# Redesigning an antibody against a PilZ domain protein

The target is a PilZ domain-containing protein from Bradyrhizobium, possibly just one domain of it: MNNRIGERHEVLQAGTISFRGSAFDCTIHNISIGGANLEVGNGLKIPDSFRLLIDPEFGNRHCHVVWRKERRIGVAFD

The starting binder is an antibody Fv, with a heavy and a light chain: VH: EVQLVQSGAEVKKPGASVKVSCEASGYTFTSYDYNWVRQATGQGPEWMGWMDPGSGETGYAQKFQGRVTLTGDTSISTAYMELSSLRSEDTAVYYCARSEKDPYWQEPYPFDLWGRGTLVTVSS VL: DIVMTQSPSILSASVGDRVTITCRASQTIWDDLAWYQQKPAEAPKLLIYKASTLQSGVPSRFSGSGSGTEFTLTISSLQPDDFGIYYCQQYLFGSFNFGQGTKVEIK

A model of the two together, with the target as the first chain:
């Protein structure tokens, strides 16, 4: 679960998982320069690659899933 | 030679339907999504919807939901837009435009190639 | 729907002028913004996408900037071929809304 690329910060911040035809709210539990831990709703079909929209000032990040467990998704930024 | 060739101008009465065609040439038709945009005289463009010719999937602007149908025929590399229950307010030039597909991130793209437009006039 | 508002509606300029057009979105669109040029009796032509990326074949005097809700198209030295109407377009989530347009005309 813990990605050691850069310091992880616990944030509990809103984010949006974005891909064609779909946008899903998520909670960002922690984030670093190299990745993030995301929480999503049950039963959502999140693809292996997508954009993560965080806030206008932070911008958006292309990312890919490195692990999934229950409602949590660990992603690496591309 | 990369182009989108649209069908000719149409004159319709209120209540009728119109179907405009858009033929792709010079590239692989199924490599792109197809969008329909209309523009009334002196107005800005208004997006109507998109269609993926590979899957048949579509998405429509809320304003046109229920009146517009977007289809494609891959055997002749042609996209179609059909607008029903026409009103005088539907008088406009109708454009087809392509956008790139992003199969990996599924990121949306703007329109890099447009047809020359099809004038549809709706009058009594 | 995301409302895109352009400013100014009409801009009178001379050849050689630096021209700036602004576009404001009613909510954040991050950088999913395109700029188009439309000449009389023609379809729009894509100039810029992702707010600041120049489309292939477009002269380098065109540039774009901004993110979030405020965006700018700049023409560094206006040429005779640049008179026409300019539109911004948001494409967040695969829906598309255009601004009302900015006409750039000869002063």
């Amino acid at each position: 679960m813990n990605n050691r690329i850069g310091e992880r910060h616990e944030v509990l911040q809103a984010g949006t998982i974005s891909f064609r035809g779909s946008a899903f709210d998520c909670t960002i539990h922690n984030i670093s320069i190299g990745g993030a831990n995301l929480e999503v709703g049950n039963g959502l079909k999140i693809p292996d690659s997508f954009r993560l929209l965080i806030d206008p000032e932070f911008g958006n990040r292309h990312c890919h899933v490195v692990w999934r467990k229950e409602r949590r998704i660990g992603v690496a930024f591309d | 030679e990369v182009q989108l060739v649209q069908s000719g101008a149409e004159v319709k009465k209120p209540g009728a339907s119109v179907k405009v065609s858009c033929e792709a040439s010079g590239y692989t038709f199924t490599s792109y999504d197809y969008n329909w945009v209309r523009q009334a005289t002196g107005q800005g463009p208004e997006w109507m919807g998109w269609m993926d010719p590979g899957s048949g999937e579509t998405g429509y602007a809320q304003k046109f939901q229920g009146r517009v149908t977007l289809t494609g025929d891959t055997s002749i590399s042609t996209a179609y837009m059909e607008l029903s229950s026409l009103r005088s307010e539907d008088t406009a030039v109708y454009y087809c435009a392509r956008s790139e597909k992003d199969p990996y991130w599924q990121e949306p793209y703007p329109f890099d190639l447009w047809g020359r437009g099809t004038l549809v006039t709706v009058s009594s | 729907d995301i409302v895109m508002t352009q400013s100014p509606s009409i801009l009178s300029a001379s050849v050689g002028d630096r021209v700036t057009i602004t576009c404001r979105a009613s909510q954040t669109i991050w950088d999913d913004l395109a700029w188009y040029q439309q000449k009389p009796a023609e379809a729009p032509k894509l100039l810029i996408y992702k707010a600041s990326t120049l489309q292939s074949g477009v002269p380098s005097r065109f540039s774009g900037s901004g993110s979030g809700t405020e965006f700018t198209l700049t023409i560094s030295s206006l040429q005779p071929d640049d008179f026409g109407i300019y539109y911004c377009q948001q494409y967040l989530f695969g829906s598309f809304n255009f601004g009302q347009g900015t006409k750039v005309e000869i002063k």

Residues are numbered sequentially along each chain, not by an antibody scheme. Binder residues are marked heavy or light, and all others belong to the target.

The site lies across several strands and their adjoining loops. It offers two positive charges in Arg20 and Arg51, hydrophobic residues such as Phe19, Phe50 and Leu53, and a run of small residues from Gly21 to Ala23. Every structure and outcome here comes from computer prediction, and none has been measured at the bench.

## 1. Light Asp32Glu

Light Asp32, in CDR-L1, forms a salt bridge with the target's Arg51. Glutamate keeps the charge and adds one carbon of reach.

The modelled interaction gets weaker, so aspartate stays. The mutant cannot be placed reliably on the target, but the result suggests that side-chain length matters here.

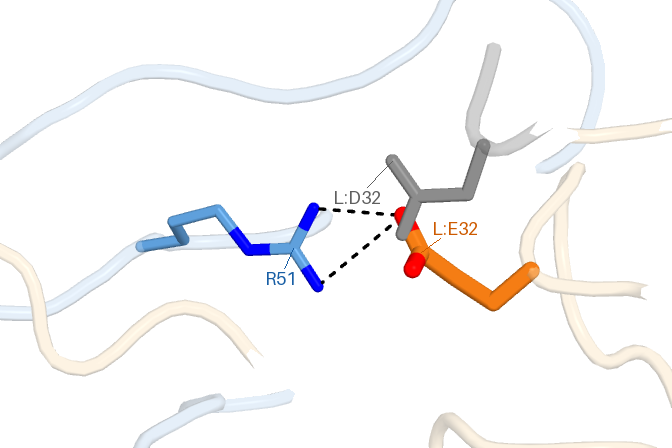
Light Asp32Glu, with the old side chain in gray, the new one in orange and target Arg51 in blue. In every panel, a dashed line is a polar contact in that particular model; the text goes by what most predictions agree on, which may be fewer bonds.

## 2. Heavy Asp33Glu

The same replacement now goes into CDR-H1, where heavy Asp33 forms a salt bridge with Arg20.

Predicted strength is about the same, and the starting design is kept. This position may be more tolerant of length, though the structure is too uncertain to show whether the bridge survives.

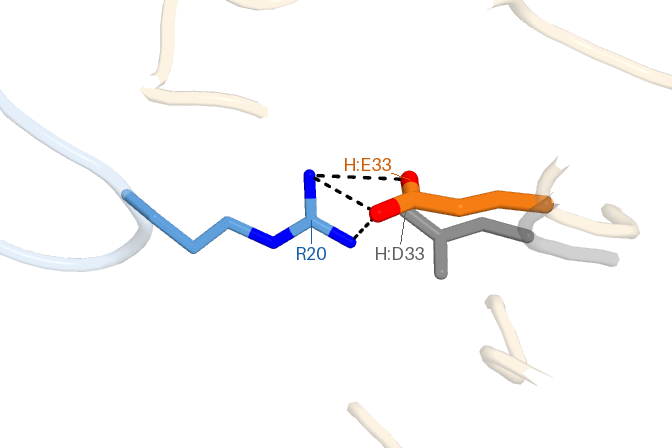
Heavy Asp33Glu beside target Arg20.

## 3. Heavy Gln106Trp

In CDR-H3, heavy Gln106 rests against Phe19 and Arg20 and shares a backbone hydrogen bond with the latter. Tryptophan brings a broad aromatic ring system.

The modelled interaction strengthens, making this the best design so far. Heavy Trp106 touches the same two residues without the backbone bond. Elsewhere, heavy Glu57 gains a salt bridge with Arg20 and heavy Pro108 settles against Arg51, while some other contacts with Ser49 and Arg51 drop away. The flat indole probably suits the phenyl ring and the arginine's long stem, and may help seat the neighbouring loops.

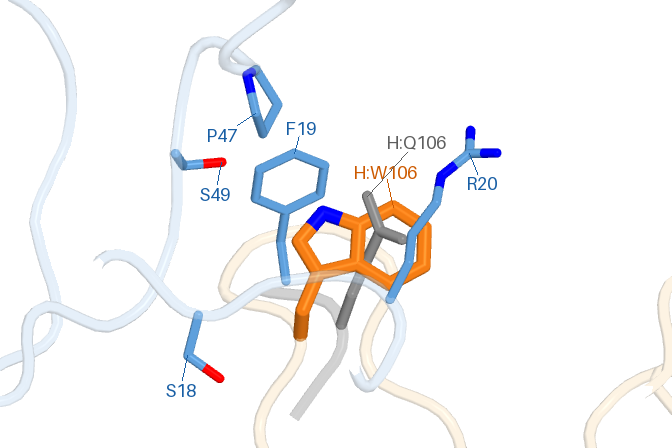
Heavy Gln106Trp among target Ser18, Phe19, Arg20, Pro47 and Ser49.

## 4. Heavy Glu107Lys

Heavy Glu107 makes a salt bridge with Arg51 and a hydrogen bond to His62. Lysine reverses its charge.

The result is a far weaker modelled interaction, and the replacement is dropped. No dependable structure emerges, but lysine probably turns attraction into repulsion, especially with light Lys50 already near Arg51.

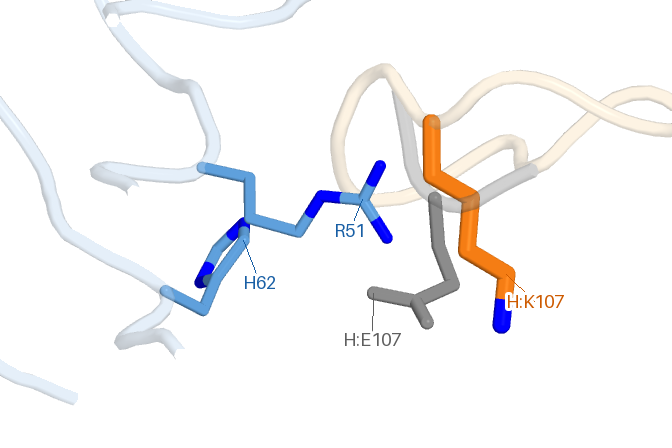
Heavy Glu107Lys with target Arg51 and His62.

## 5. Heavy Tyr104His and heavy Glu107Ser

Heavy Tyr104, which touches Ser49 and makes a backbone hydrogen bond to it, becomes histidine. Heavy Glu107, the partner of Arg51 and His62, becomes a small, neutral serine.

Together they weaken the modelled interaction greatly, and neither is kept. The mutant's placement is uncertain and the two effects cannot be separated. Still, both mutants lacking heavy Glu107 fare badly, which points to the missing acid.

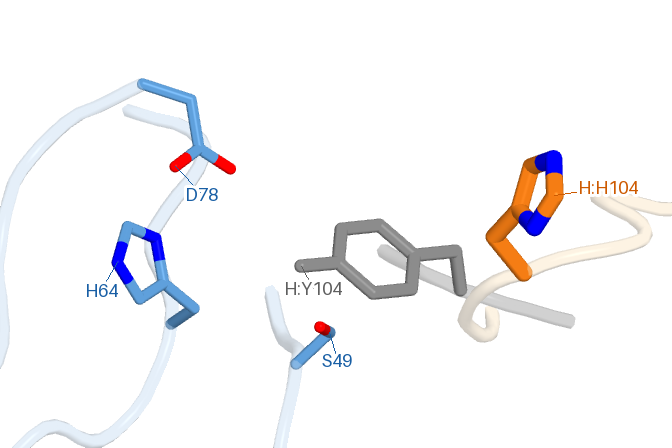
Heavy Tyr104His near target Ser49, His64 and Asp78.

## 6. Light Asp31Tyr and light Asp32Phe

Light Asp31 hydrogen-bonds to Asn60, and light Asp32 pairs with Arg51. This mutant replaces both acids with aromatic rings.

Predicted binding is much weaker, so both aspartates remain. With no trustworthy structure, the cause is open: the lost charge next to Arg51 is a likely one, but added bulk or the change beside Asn60 could contribute.

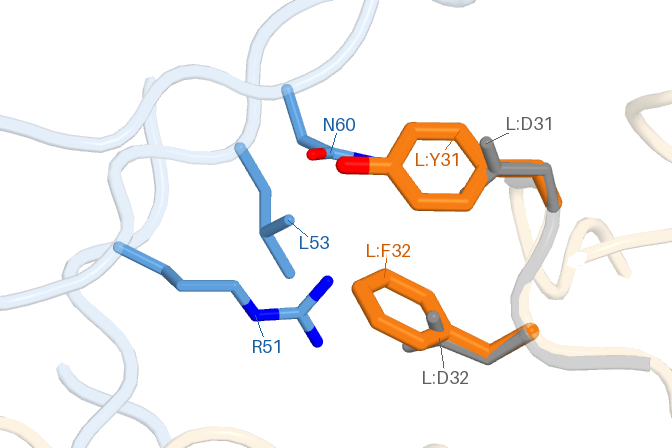
Light Asp31Tyr and Asp32Phe, laid onto the earlier design's pose, with target Arg51, Leu53 and Asn60.

## 7. Light Phe93Lys

Light Phe93, in CDR-L3, lies across Thr16, Ser18, Ala23 and Leu53. Lysine swaps its ring for a flexible, charged chain.

This mutant has a stronger modelled interaction and becomes the best design so far. Light Lys93 touches Ser22 and Ala23, and its neighbours join in: light Leu92 meets Ala23, light Phe96 meets Gly21, and light Gly94 bonds to Gly21 backbone to backbone. Heavy Tyr104 loses its hydrogen bond to Ser49. Removing the ring seems to let the whole loop approach the target's small residues.

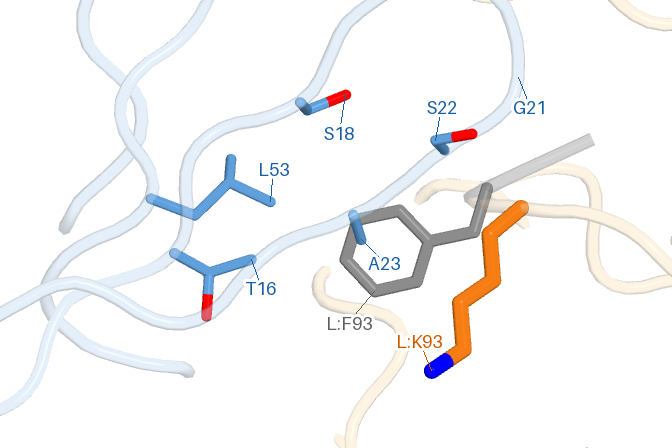
Light Phe93Lys with target Thr16, Ser18, Gly21, Ser22, Ala23 and Leu53.

## 8. Heavy Trp106Thr

Heavy Trp106 covers Phe19 and Arg20. Threonine is much smaller and branches close to the backbone.

The modelled interaction weakens sharply, and tryptophan is retained. The new contacts cannot be read with confidence, but threonine is probably too short to cover the same surface.

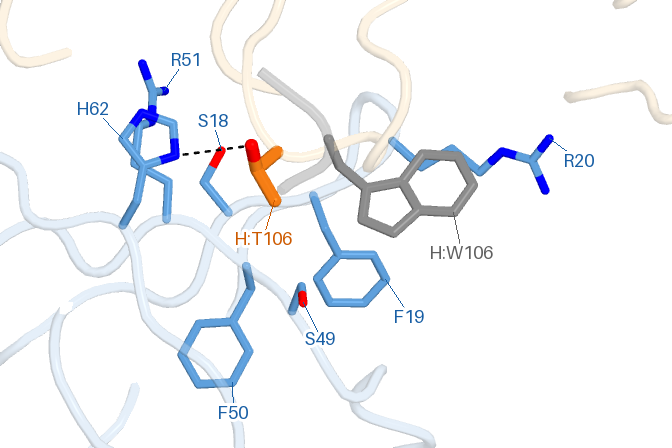
Heavy Trp106Thr with target residues including Phe19, Arg20, Ser49 and Arg51.

## 9. Heavy Tyr104Arg and light Ser95Pro

Heavy Tyr104, still resting on Ser49, becomes arginine. Light Ser95, which has no consistent contact with the target, becomes proline.

The pair strengthens the modelled interaction, and both are carried forward. The contacts do not explain why. Heavy Arg104 only grazes Ser49, light Pro95 finds no steady partner, heavy Trp105 loses a backbone bond with Arg51, and light Lys93 leaves Ser22. Proline might stiffen CDR-L3, but neither replacement can be credited alone.

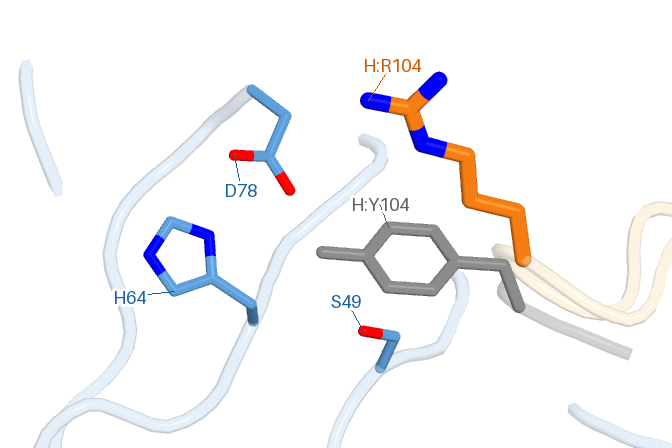
Heavy Tyr104Arg near target Ser49, His64 and Asp78.

## 10. Heavy Trp105Leu

Heavy Trp105 sits against Phe50, His62, Cys63 and Asp78, and hydrogen-bonds to Asp78. Leucine is hydrophobic too, but smaller and without a side-chain donor.

With leucine the modelled interaction is weaker, so it is set aside. The loop's contacts rearrange: heavy Leu105 moves to Arg20, heavy Trp106 leaves Phe19 and Arg20 for Ser49, Phe50 and Arg51, and heavy Glu107 loses its salt bridge. Heavy Trp105 appears to hold CDR-H3 in register.

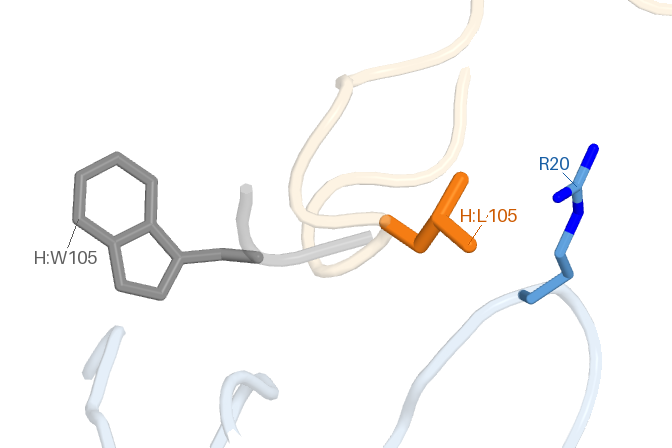
Heavy Trp105Leu and target Arg20, with the old binder laid onto the new pose.

## 11. Heavy Asp52Gly and light Asp31Asn

Heavy Asp52, in CDR-H2, now lies against Arg20 and forms a salt bridge with it, while light Asp31 only brushes Asn60. Each replacement removes a negative charge.

Predicted binding weakens, and neither goes forward. Heavy Gly52 has no lasting contact, and heavy Trp50 also lets go of Arg20, although light Lys93 regains Ser22. Since light Asn31 brushes Asn60 much as before, the losses around Arg20 are the likelier cause.

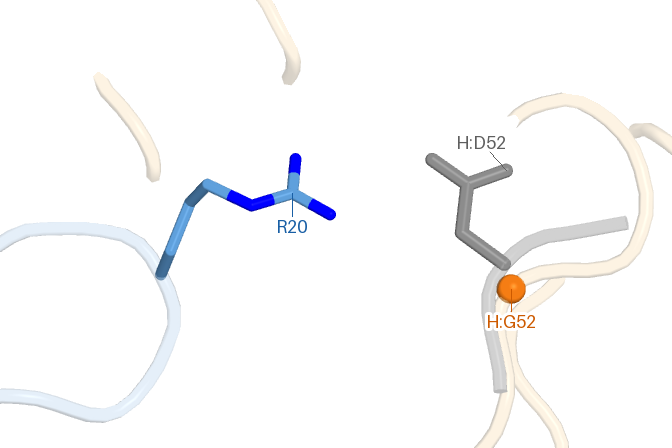
Heavy Asp52Gly beside target Arg20.

## 12. Heavy Arg104Gly and heavy Trp106Tyr

Heavy Arg104, at the edge of Ser49, becomes glycine. Heavy Trp106, over Phe19 and Arg20, becomes tyrosine.

This combination makes the modelled interaction far weaker and is discarded. Heavy Gly104 still grazes Ser49, and heavy Tyr106 keeps both partners while adding Pro47 and Ser49, but heavy Trp105 loses its hydrogen bond to Asp78. A looser backbone or a different ring could be responsible. Touching more residues evidently does not guarantee a better fit.

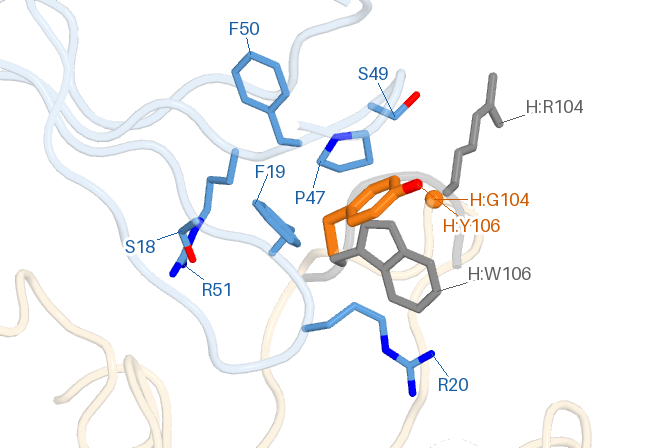
Heavy Arg104Gly and Trp106Tyr with target residues including Phe19, Arg20, Pro47 and Ser49.

## 13. Light Asp32Ala

Alanine trims light Asp32 to a methyl group, removing the carboxylate that pairs with Arg51.

The modelled interaction becomes much weaker, so aspartate stays. Although no reliable structure is available, this single replacement isolates the position. Alongside the glutamate mutant, it suggests that both charge and short reach matter.

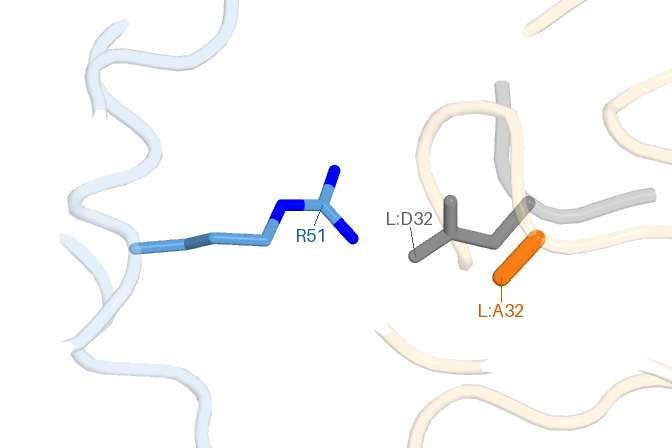
Light Asp32Ala beside target Arg51.

## 14. Light Phe96Tyr

Light Phe96 rests on Gly21. Tyrosine adds a hydroxyl to its ring.

Predicted strength holds about level, and phenylalanine is kept. Light Tyr96 meets the same glycine, so the ring probably supplies the contact, with little help from the hydroxyl.

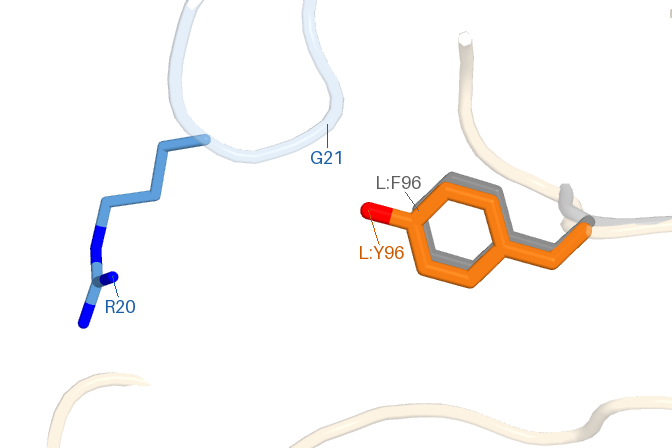
Light Phe96Tyr with target Arg20 and Gly21.

## 15. Light Trp30Phe

In the best design so far, light Trp30 of CDR-L1 lies on Thr16 and Leu53. Phenylalanine offers a smaller aromatic surface.

The modelled interaction is essentially unchanged, and the replacement is not adopted. Light Phe30 keeps both contacts and adds Asp55, suggesting that one ring is enough here.

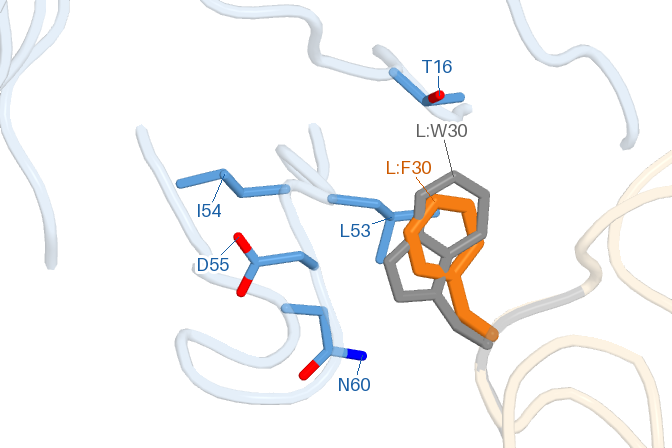
Light Trp30Phe with target Thr16, Leu53, Ile54, Asp55 and Asn60.

## 16. Light Trp30Tyr and light Leu92Phe

This time tyrosine replaces light Trp30 over Thr16 and Leu53, while phenylalanine replaces light Leu92 against Ala23.

Modelled binding is neither clearly stronger nor weaker, so the design stays as it is. Light Tyr30 keeps only Leu53, and light Phe92 reaches both Ala23 and Leu53. The patch may accept either arrangement, or a loss and a gain may cancel.

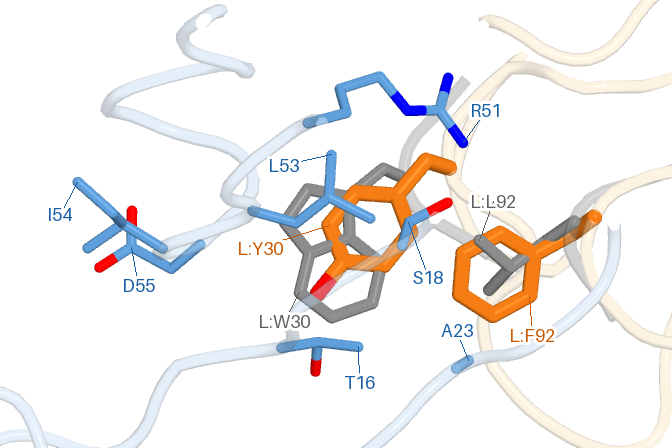
Light Trp30Tyr and Leu92Phe with target residues including Thr16, Ala23 and Leu53.

## 17. Heavy Pro108Tyr

Heavy Pro108 sits against Arg51. Tyrosine is larger and leaves the backbone freer.

The modelled interaction gets weaker, and proline remains. Heavy Tyr108 leaves Arg51 and only skims Gly21. Heavy Trp106 gains a backbone bond with Arg20 and heavy Glu107 leans on Arg51, but these apparently cannot make up for proline's contact or its hold on loop shape.

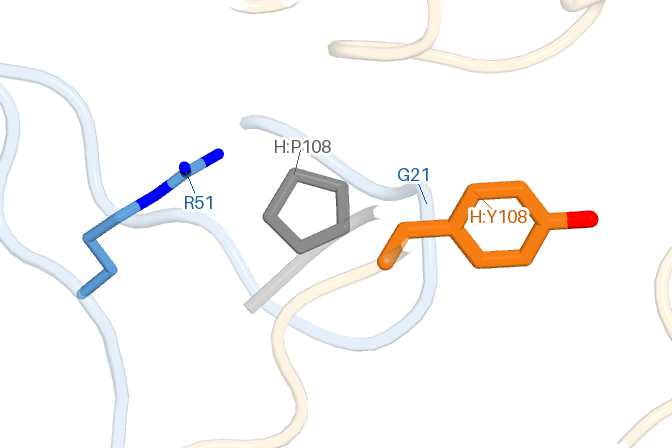
Heavy Pro108Tyr with target Gly21 and Arg51.

## The final design

The best design overall is mutant 9: VH: EVQLVQSGAEVKKPGASVKVSCEASGYTFTSYDYNWVRQATGQGPEWMGWMDPGSGETGYAQKFQGRVTLTGDTSISTAYMELSSLRSEDTAVYYCARSEKDPRWWEPYPFDLWGRGTLVTVSS VL: DIVMTQSPSILSASVGDRVTITCRASQTIWDDLAWYQQKPAEAPKLLIYKASTLQSGVPSRFSGSGSGTEFTLTISSLQPDDFGIYYCQQYLKGPFNFGQGTKVEIK

It carries heavy Tyr104Arg and Gln106Trp with light Phe93Lys and Ser95Pro. Its modelled interaction is far stronger than the starting design's, and its interface is predicted with moderate confidence.

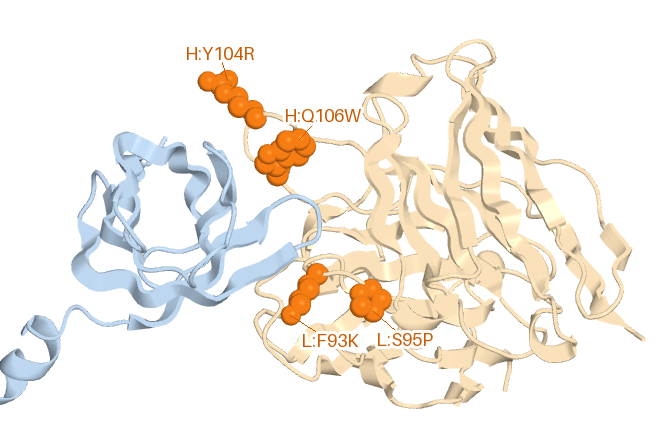
The final complex, with the target in pale blue, the binder in pale orange and side chains that differ from the start as orange spheres.

## What this target wants from a binder

The predictions favor acids around both target arginines. Arg51 pairs with heavy Glu107 and light Asp32, where the short aspartate does best. Arg20 is met by heavy Asp33, Asp52 and Glu57, with heavy Trp50 alongside.

They also favor two large aromatics in CDR-H3: heavy Trp105 against Phe50, His62, Cys63 and Asp78, and heavy Trp106 over Phe19 and Arg20. Compact heavy Pro108 suits the surface at Arg51. In CDR-L3, light Lys93 is preferred to phenylalanine, probably because it lets the loop lie along Gly21 to Ala23. Heavy Arg104 and light Pro95 help when introduced together, for unclear reasons, and light positions 30 and 96 accept the other aromatics tried.

The changes to avoid, by these predictions, are removing or reversing the acids facing the arginines, lengthening light Asp32, shrinking either CDR-H3 tryptophan, and putting a bulky ring in place of heavy Pro108.